A binder for the bacterial HigA-family addiction module antidote protein faces a mixed surface. The site is mostly helical, with leucine, isoleucine and methionine side chains lying among acidic and basic ones, so a partner must cover the greasy parts while accommodating charges of both signs.

Target sequence: MAISLPTQHMLHPGEILSEIYMKDRGLNQSSLAEALGCQPRKINEIVNGKRGISAEFAIALAAYFNTSAQMWVRLQADYDLFLAMQKVTA

Starting design, a 68-residue minibinder: MSRLERLRRRAERLRRHMVEVEEFFEGLFRRSRERGNEEMLELLKEIKREAMAWLRRELAEVERRIAQ

Here is the predicted structure of the unmutated complex.
């Protein structure tokens, strides 16, 4: 007996950033990068799942959006663990 | 487009966003339950609550401005 594995769409924290926080505030990648003092490429890579959120960047996001930094760190950790587990089962 | 019309369009967008946010999180909840990841499910519920609270406050402010 096997539980059917769900669709393997993994939640990258960039999805929360783009689909919730950026959309809610009408921010594009350039305007968010300007507000945070970082390169637009960094935001683009995070939103597209190519770059993770470091603890330092989690603090910046938390300050800007008035969230906890732990929220971003926990989302990233879950993503990293899920990805590592996929490699173990490959 | 007048100021009032822009405010009304903003209110409509916010209401649509609230529906989209509900649907987005329902999908994430389903996946988290299927994976048995209770800690992630609770985190996602917290994030949704915060996002919806922000949207409700924003919509209320837009509606206040429309009424002026």
């Amino acid at each position: 007996m096997a539980i059917s594995l769900p669709t393997q769409h993994m939640l990258h924290p960039g999805e929360i950033l783009s689909e919730i926080y950026m959309k809610d505030r009408g921010l594009n990648q350039s305007s968010l990068a300007e507000a945070l003092g970082c390169q637009p490429r960094k935001i683009n890579e995070i939103v597209n799942g190519k770059r993770g959120i470091s603890a330092e960047f989690a603090i910046a996001l938390a300050a800007y959006f008035n969230t906890s930094a732990q929220m971003w760190v926990r989302l990233q950790a879950d993503y990293d663990l899920f990805l590592a587990m996929q490699k173990v089962t490959a | 487009m007048s100021r009032l019309e822009r405010l009304r369009r903003r209110a409509e967008r916010l209401r649509r966003h609230m529906v989209e946010v509900e649907e987005f999180f329902e999908g994430l909840f389903r996946r988290s339950r299927e994976r048995g990841n209770e800690e992630m499910l609770e985190l996602l519920k917290e994030i949704k609550r915060e996002a919806m609270a922000w949207l409700r406050r924003e919509l209320a402010e837009v509606e206040r401005r429309i009424a002026q």

Every structure and outcome here is a prediction, with no laboratory measurement behind it.

At the start, the binder's first helix lays Val21, Phe24, Phe25 and Leu28 across a patch that includes target Leu11, Ile16 and Ile20. Its second helix sets Met40, Leu43 and Ile47 around target Leu75, and Trp54 against target Asp24 and Arg25. Each variant is made from the current lead, initially this design, and its changes carry forward only if it improves on that lead.

## Variant 1

N37D, L43Q and W54R together lower predicted affinity. Binder loop residue 37 loses its hydrogen bond to target Asp78, Gln43 no longer reaches target Leu75, and Arg54 brings a positive charge close to target Arg25. Any of these could contribute.

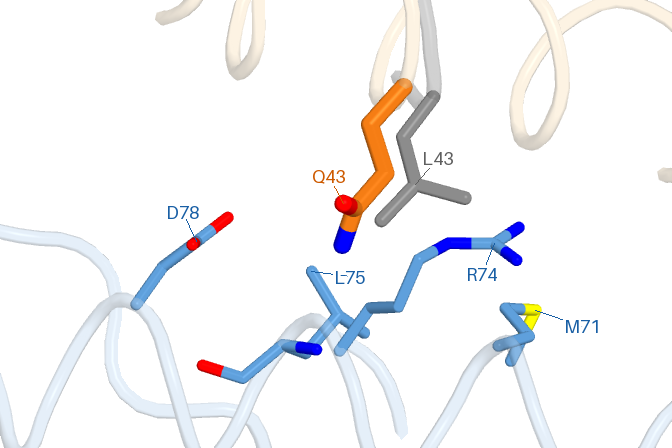
L43Q beside target Met71, Arg74, Leu75 and Asp78, with the old side chain gray, the new one orange and target residues blue. Only one of the repeated predictions is pictured each time, with dashes for its possible hydrogen bonds; a bond that most other predictions lack is treated as absent in the text.

## Variant 2

With L28W and E50N, the modelled interaction gets stronger. Binder Leu28 touches only target Leu11, whereas tryptophan spreads across His9, Met10 and Leu11. Binder position 50 merely gives up faint contacts. The broad indole ring is the likelier cause, though the changes are not separated. Both enter the current lead.

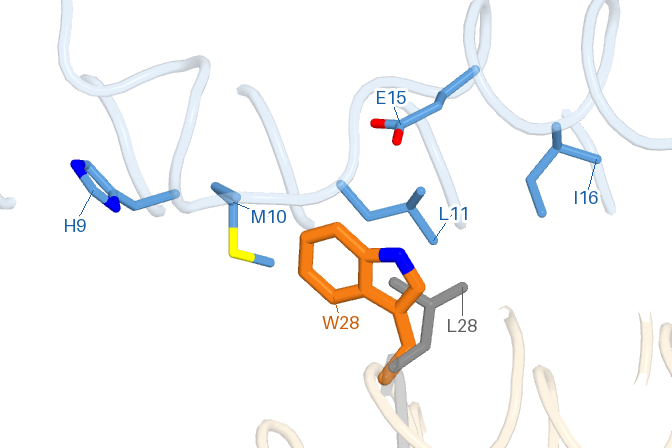
L28W beside target His9, Met10 and Leu11.

## Variant 3

H17M and F24A make a much poorer predicted binder. In the current lead, His17 hydrogen-bonds to target Asp24 and the Glu19 backbone, while Phe24 covers target Glu15, Ile16, Glu19 and Ile20. The variant docks differently: Met17 occupies much of the ring's former patch, and Ala24 lands by target His9. This suggests that the ring helps fix the helix in place.

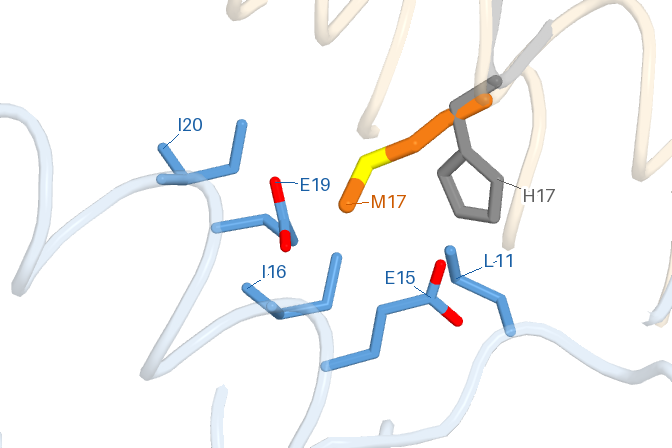
H17M near target Glu15, Glu19 and Ile20, with the old binder overlaid on the new pose.

## Variant 4

Predicted binding is weaker with E20Y, R31Y and W54F. Binder position 20 trades its salt bridge with target Lys23 for a hydrogen bond to Glu19. Tyr31 rests against target His9, and Phe54 against target Tyr21, Arg25 and Phe65, but the binder shifts and its Asn37 releases target Asp78. The new aromatic contacts apparently fail to repay the disruption.

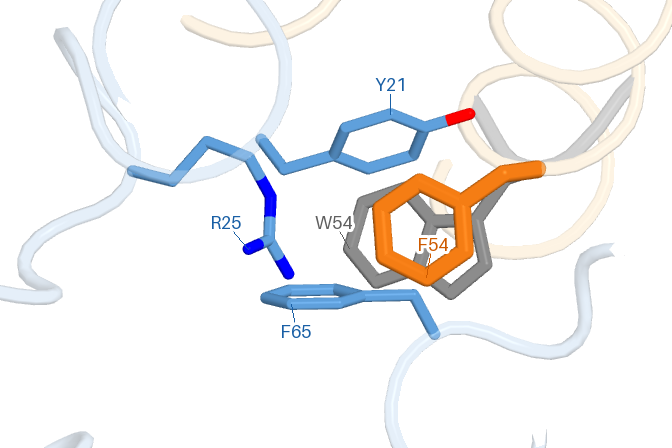
W54F near target Tyr21, Arg25 and Phe65, with the old binder overlaid on the new pose.

## Variant 5

H17N and F24Y are predicted to destabilize the complex greatly. No reliable bound arrangement emerges, so the new contacts are unknown. Asparagine may be too short for histidine's hydrogen bonds, and tyrosine's hydroxyl may sit poorly near target Ile16 and Ile20.

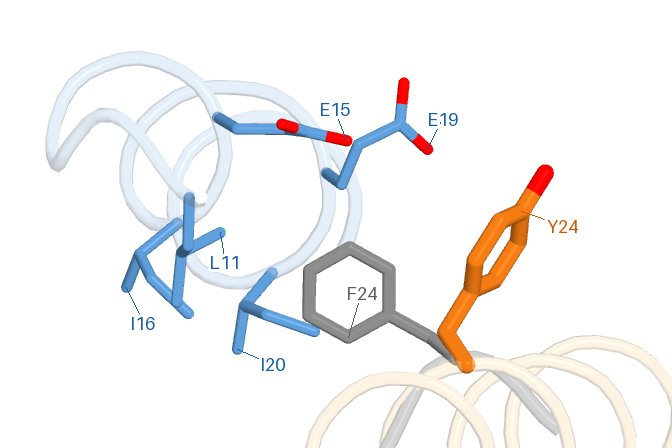
F24Y, placed on the earlier design's pose, near target Ile16 and Ile20.

## Variant 6

E20F, F25L and I47V leave predicted affinity about the same. The salt bridge to target Lys23 disappears, and binder Leu25 keeps target Ile20 but loses Ile16. Binder Val47 exchanges target Leu75 for Ile16, while the second helix gains hydrogen bonds to target Ser68 and Tyr21. Gains and losses may cancel, and the current lead stays.

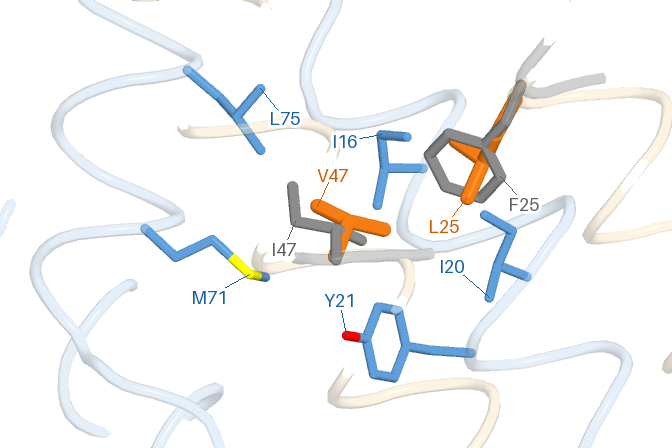
I47V and F25L among target Ile16, Ile20, Met71 and Leu75.

## Variant 7

Combining H17Y, L44M and I47V gives far weaker predicted binding, with no dependable model of the complex. Since Val47 is tolerated in variant 6, suspicion falls on the other changes. Tyrosine may crowd the space by target Lys23 and Asp24, though replacing the binder's peripheral Leu44 could also matter.

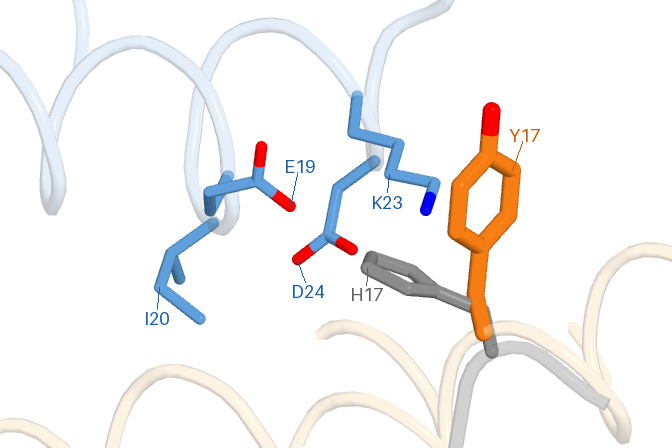
H17Y, placed on the earlier design's pose, near target Glu19, Lys23 and Asp24.

## Variant 8

Predicted affinity is much lower after R10H and L44E. Both original residues only graze the target, and the variant's placement is uncertain, so contacts do not explain this result. Possibly a charge at binder position 44, near target Leu11 and Leu75, disturbs hydrophobic packing.

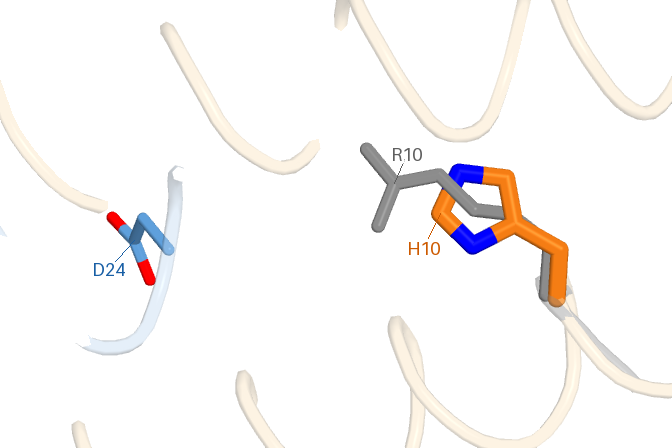
R10H, placed on the earlier design's pose, near target Asp24.

## Variant 9

R13H, H17M and E39S yield a better predicted binder. Two positions without steady contacts gain hydrogen bonds: His13 to the backbone of target Asp24, and Ser39 to target Arg74. Met17 lacks histidine's hydrogen bonds but still lies against target Lys23 and Asp24, while binder Asn37 loses its bond to target Asp78.

All three changes join the current lead and share the credit. Methionine's acceptability here also points to F24A as the main liability in variant 3.

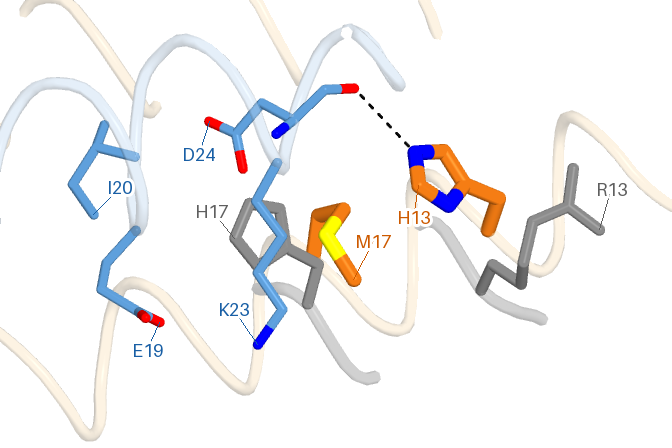
H17M and R13H beside target Lys23 and Asp24.

## Variant 10

The modelled interaction is essentially unchanged in strength by E20R, R31K and I47V, so none is kept. Binder Arg20 faces a like charge in target Lys23 but hydrogen-bonds to the Glu19 backbone, and binder Lys31 remains marginal. Val47 reaches target Ile16 and Tyr21, and binder Glu46 pairs with target Arg74, perhaps offsetting the repulsion and a lost hydrogen bond from binder His13.

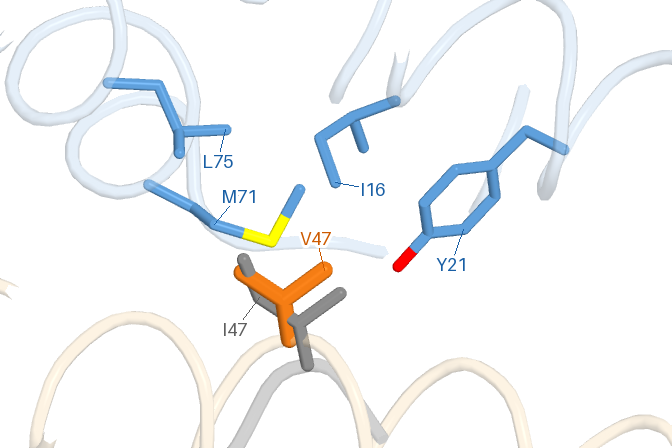
I47V among target Ile16, Tyr21, Met71 and Leu75.

## Variant 11

F24S, M40L and A51L sharply lower predicted affinity, leaving no trustworthy docking. A small, polar serine can hardly replace a phenyl ring over target Ile16 and Ile20. That reading agrees with variant 3, although the new leucines may contribute.

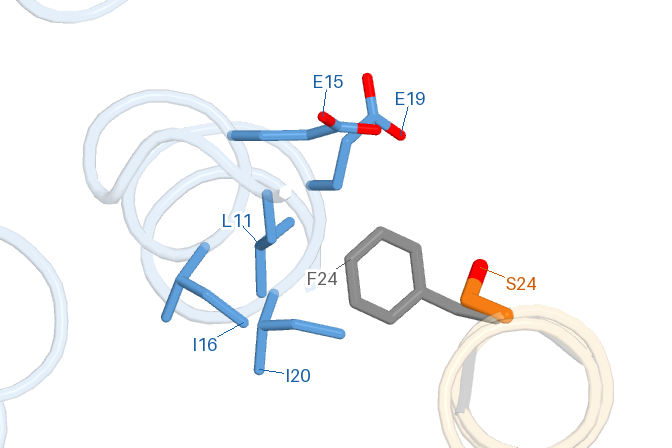
F24S, placed on the earlier design's pose, near target Ile16 and Ile20.

## Variant 12

With L43W and W54E, the modelled interaction gets much weaker. The binder shifts: position 43 leaves target Met71, Arg74 and Leu75 for Asp78 and Phe82, while position 54 leaves target Asp24 and Arg25 for Ser68 and Met71. Tryptophan may be too bulky for the leucine's site, and target Asp24 may repel glutamate.

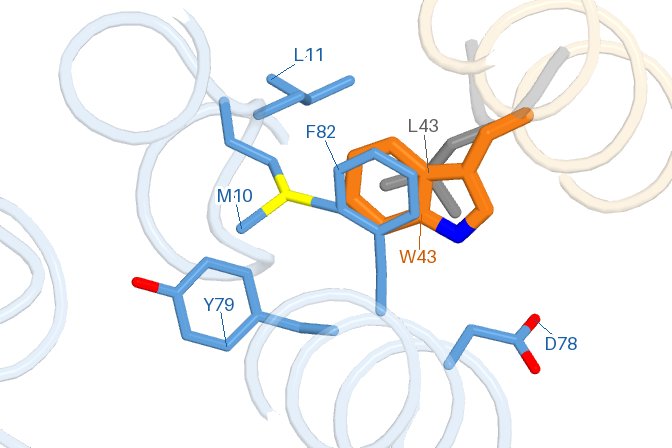
L43W near target Asp78 and Phe82, with the old binder overlaid on the new pose.

## Variant 13

A far poorer predicted binder results from F24A, I47V and W54D. It cannot be placed reliably on the target. Removing two aromatic side chains, one from each helix, is a likelier explanation than the valine, which other variants accommodate.

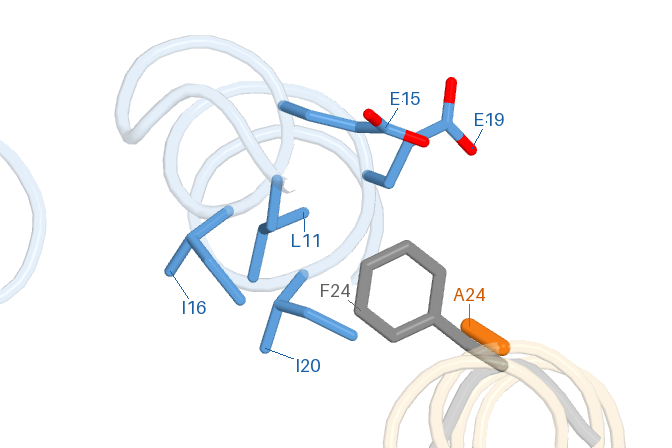
F24A, placed on the earlier design's pose, near target Ile16 and Ile20.

## Variant 14

V21I and F25V make little difference to predicted binding and are not retained. Binder Ile21 still meets target Ile20, while Val25 only brushes it and loses target Ile16. New second-helix hydrogen bonds to target Ser68 and Tyr21 may compensate. The binder's Phe25 thus seems more replaceable than its Phe24.

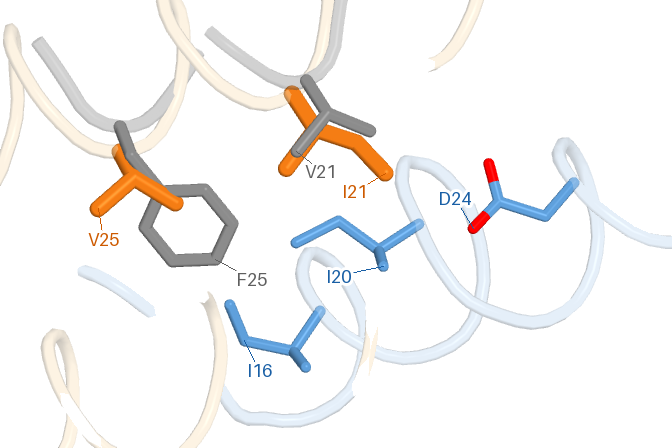
V21I and F25V near target Ile16, Ile20 and Asp24.

## Variant 15

W28L, R31K and I47M are predicted to destabilize the complex severely, and its geometry becomes uncertain. Losing tryptophan's reach to target His9 and Met10 plausibly hurts. However, the starting design docks with Leu28 and variant 10 tolerates Lys31, so binder Met47 may add to the damage.

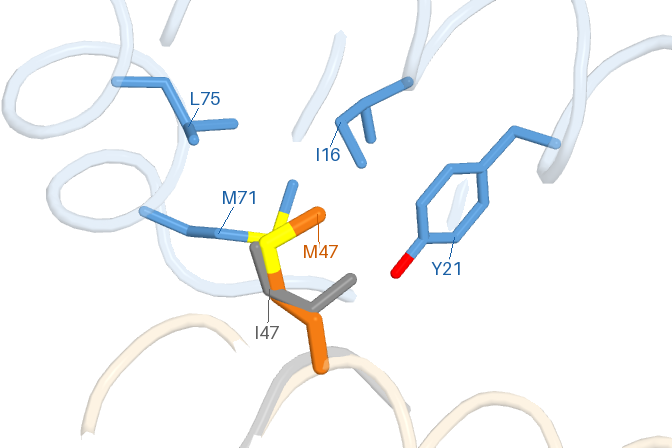
I47M, placed on the earlier design's pose, near target Met71 and Leu75.

## Variant 16

Predicted binding is far weaker with M17E and W28V. Binder Glu17 puts a negative charge beside target Asp24, and Val28 keeps target Leu11 but loses His9 and Met10. Binder His13 also loses its hydrogen bond. Repulsion and reduced coverage seem to outweigh renewed polar contacts with target Asp78.

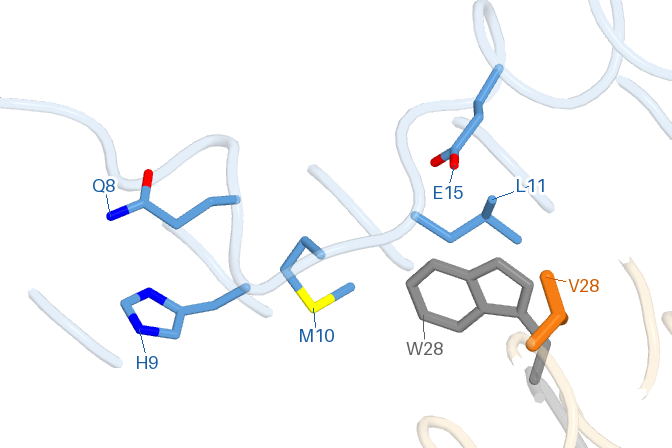
W28V beside target His9, Met10 and Leu11.

## Variant 17

R31M, N37D and W54R give much lower predicted affinity, without a credible bound structure. Binder Arg31 and Asn37 have little or no target contact in the current lead. Replacing Trp54 with a positive charge near target Arg25, as in variant 1, is therefore the chief suspect.

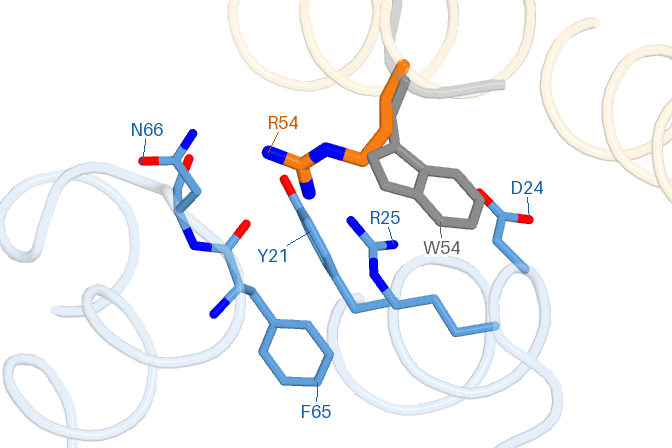
W54R, placed on the earlier design's pose, near target Asp24 and Arg25.

## What this target wants

The best design is variant 9, a far better predicted binder than the start, with a confidently modelled interface. It carries R13H, H17M, L28W, E39S and E50N.

Final sequence: MSRLERLRRRAEHLRRMMVEVEEFFEGWFRRSRERGNESMLELLKEIKRNAMAWLRRELAEVERRIAQ

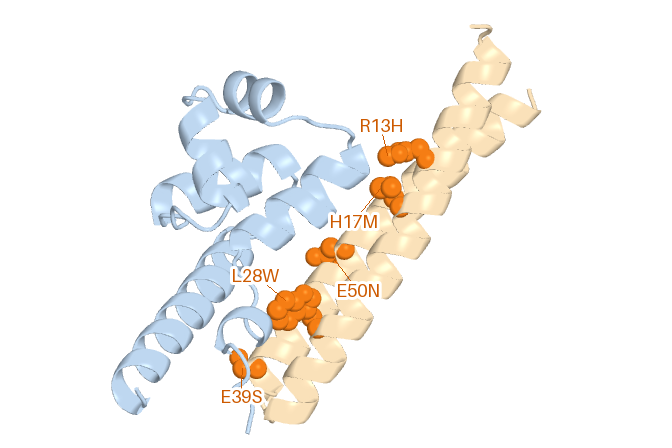
The final complex, with the target pale blue, the binder pale orange and side chains that differ from the start as orange spheres.

On the binder's first helix, the predictions favor two aromatic anchors: Phe24 over target Ile16 and Ile20, and Trp28 across target His9, Met10 and Leu11. On the second, they favor medium-sized hydrophobic residues at 40, 43 and 47 around target Leu75, with Trp54 against target Asp24 and Arg25. Around these, the preferred combination has uncharged Met17 beside target Asp24, plus hydrogen bonds from binder His13 and Ser39. Binder positions 20, 21 and 25 appear more permissive, and 47 can accept valine.

The predictions disfavor small side chains at binder positions 24 and 28, charge at 44 or 54, an acid at 17 and extra bulk at 43. Because every variant combines changes, these preferences are inferences, firmest where several variants agree.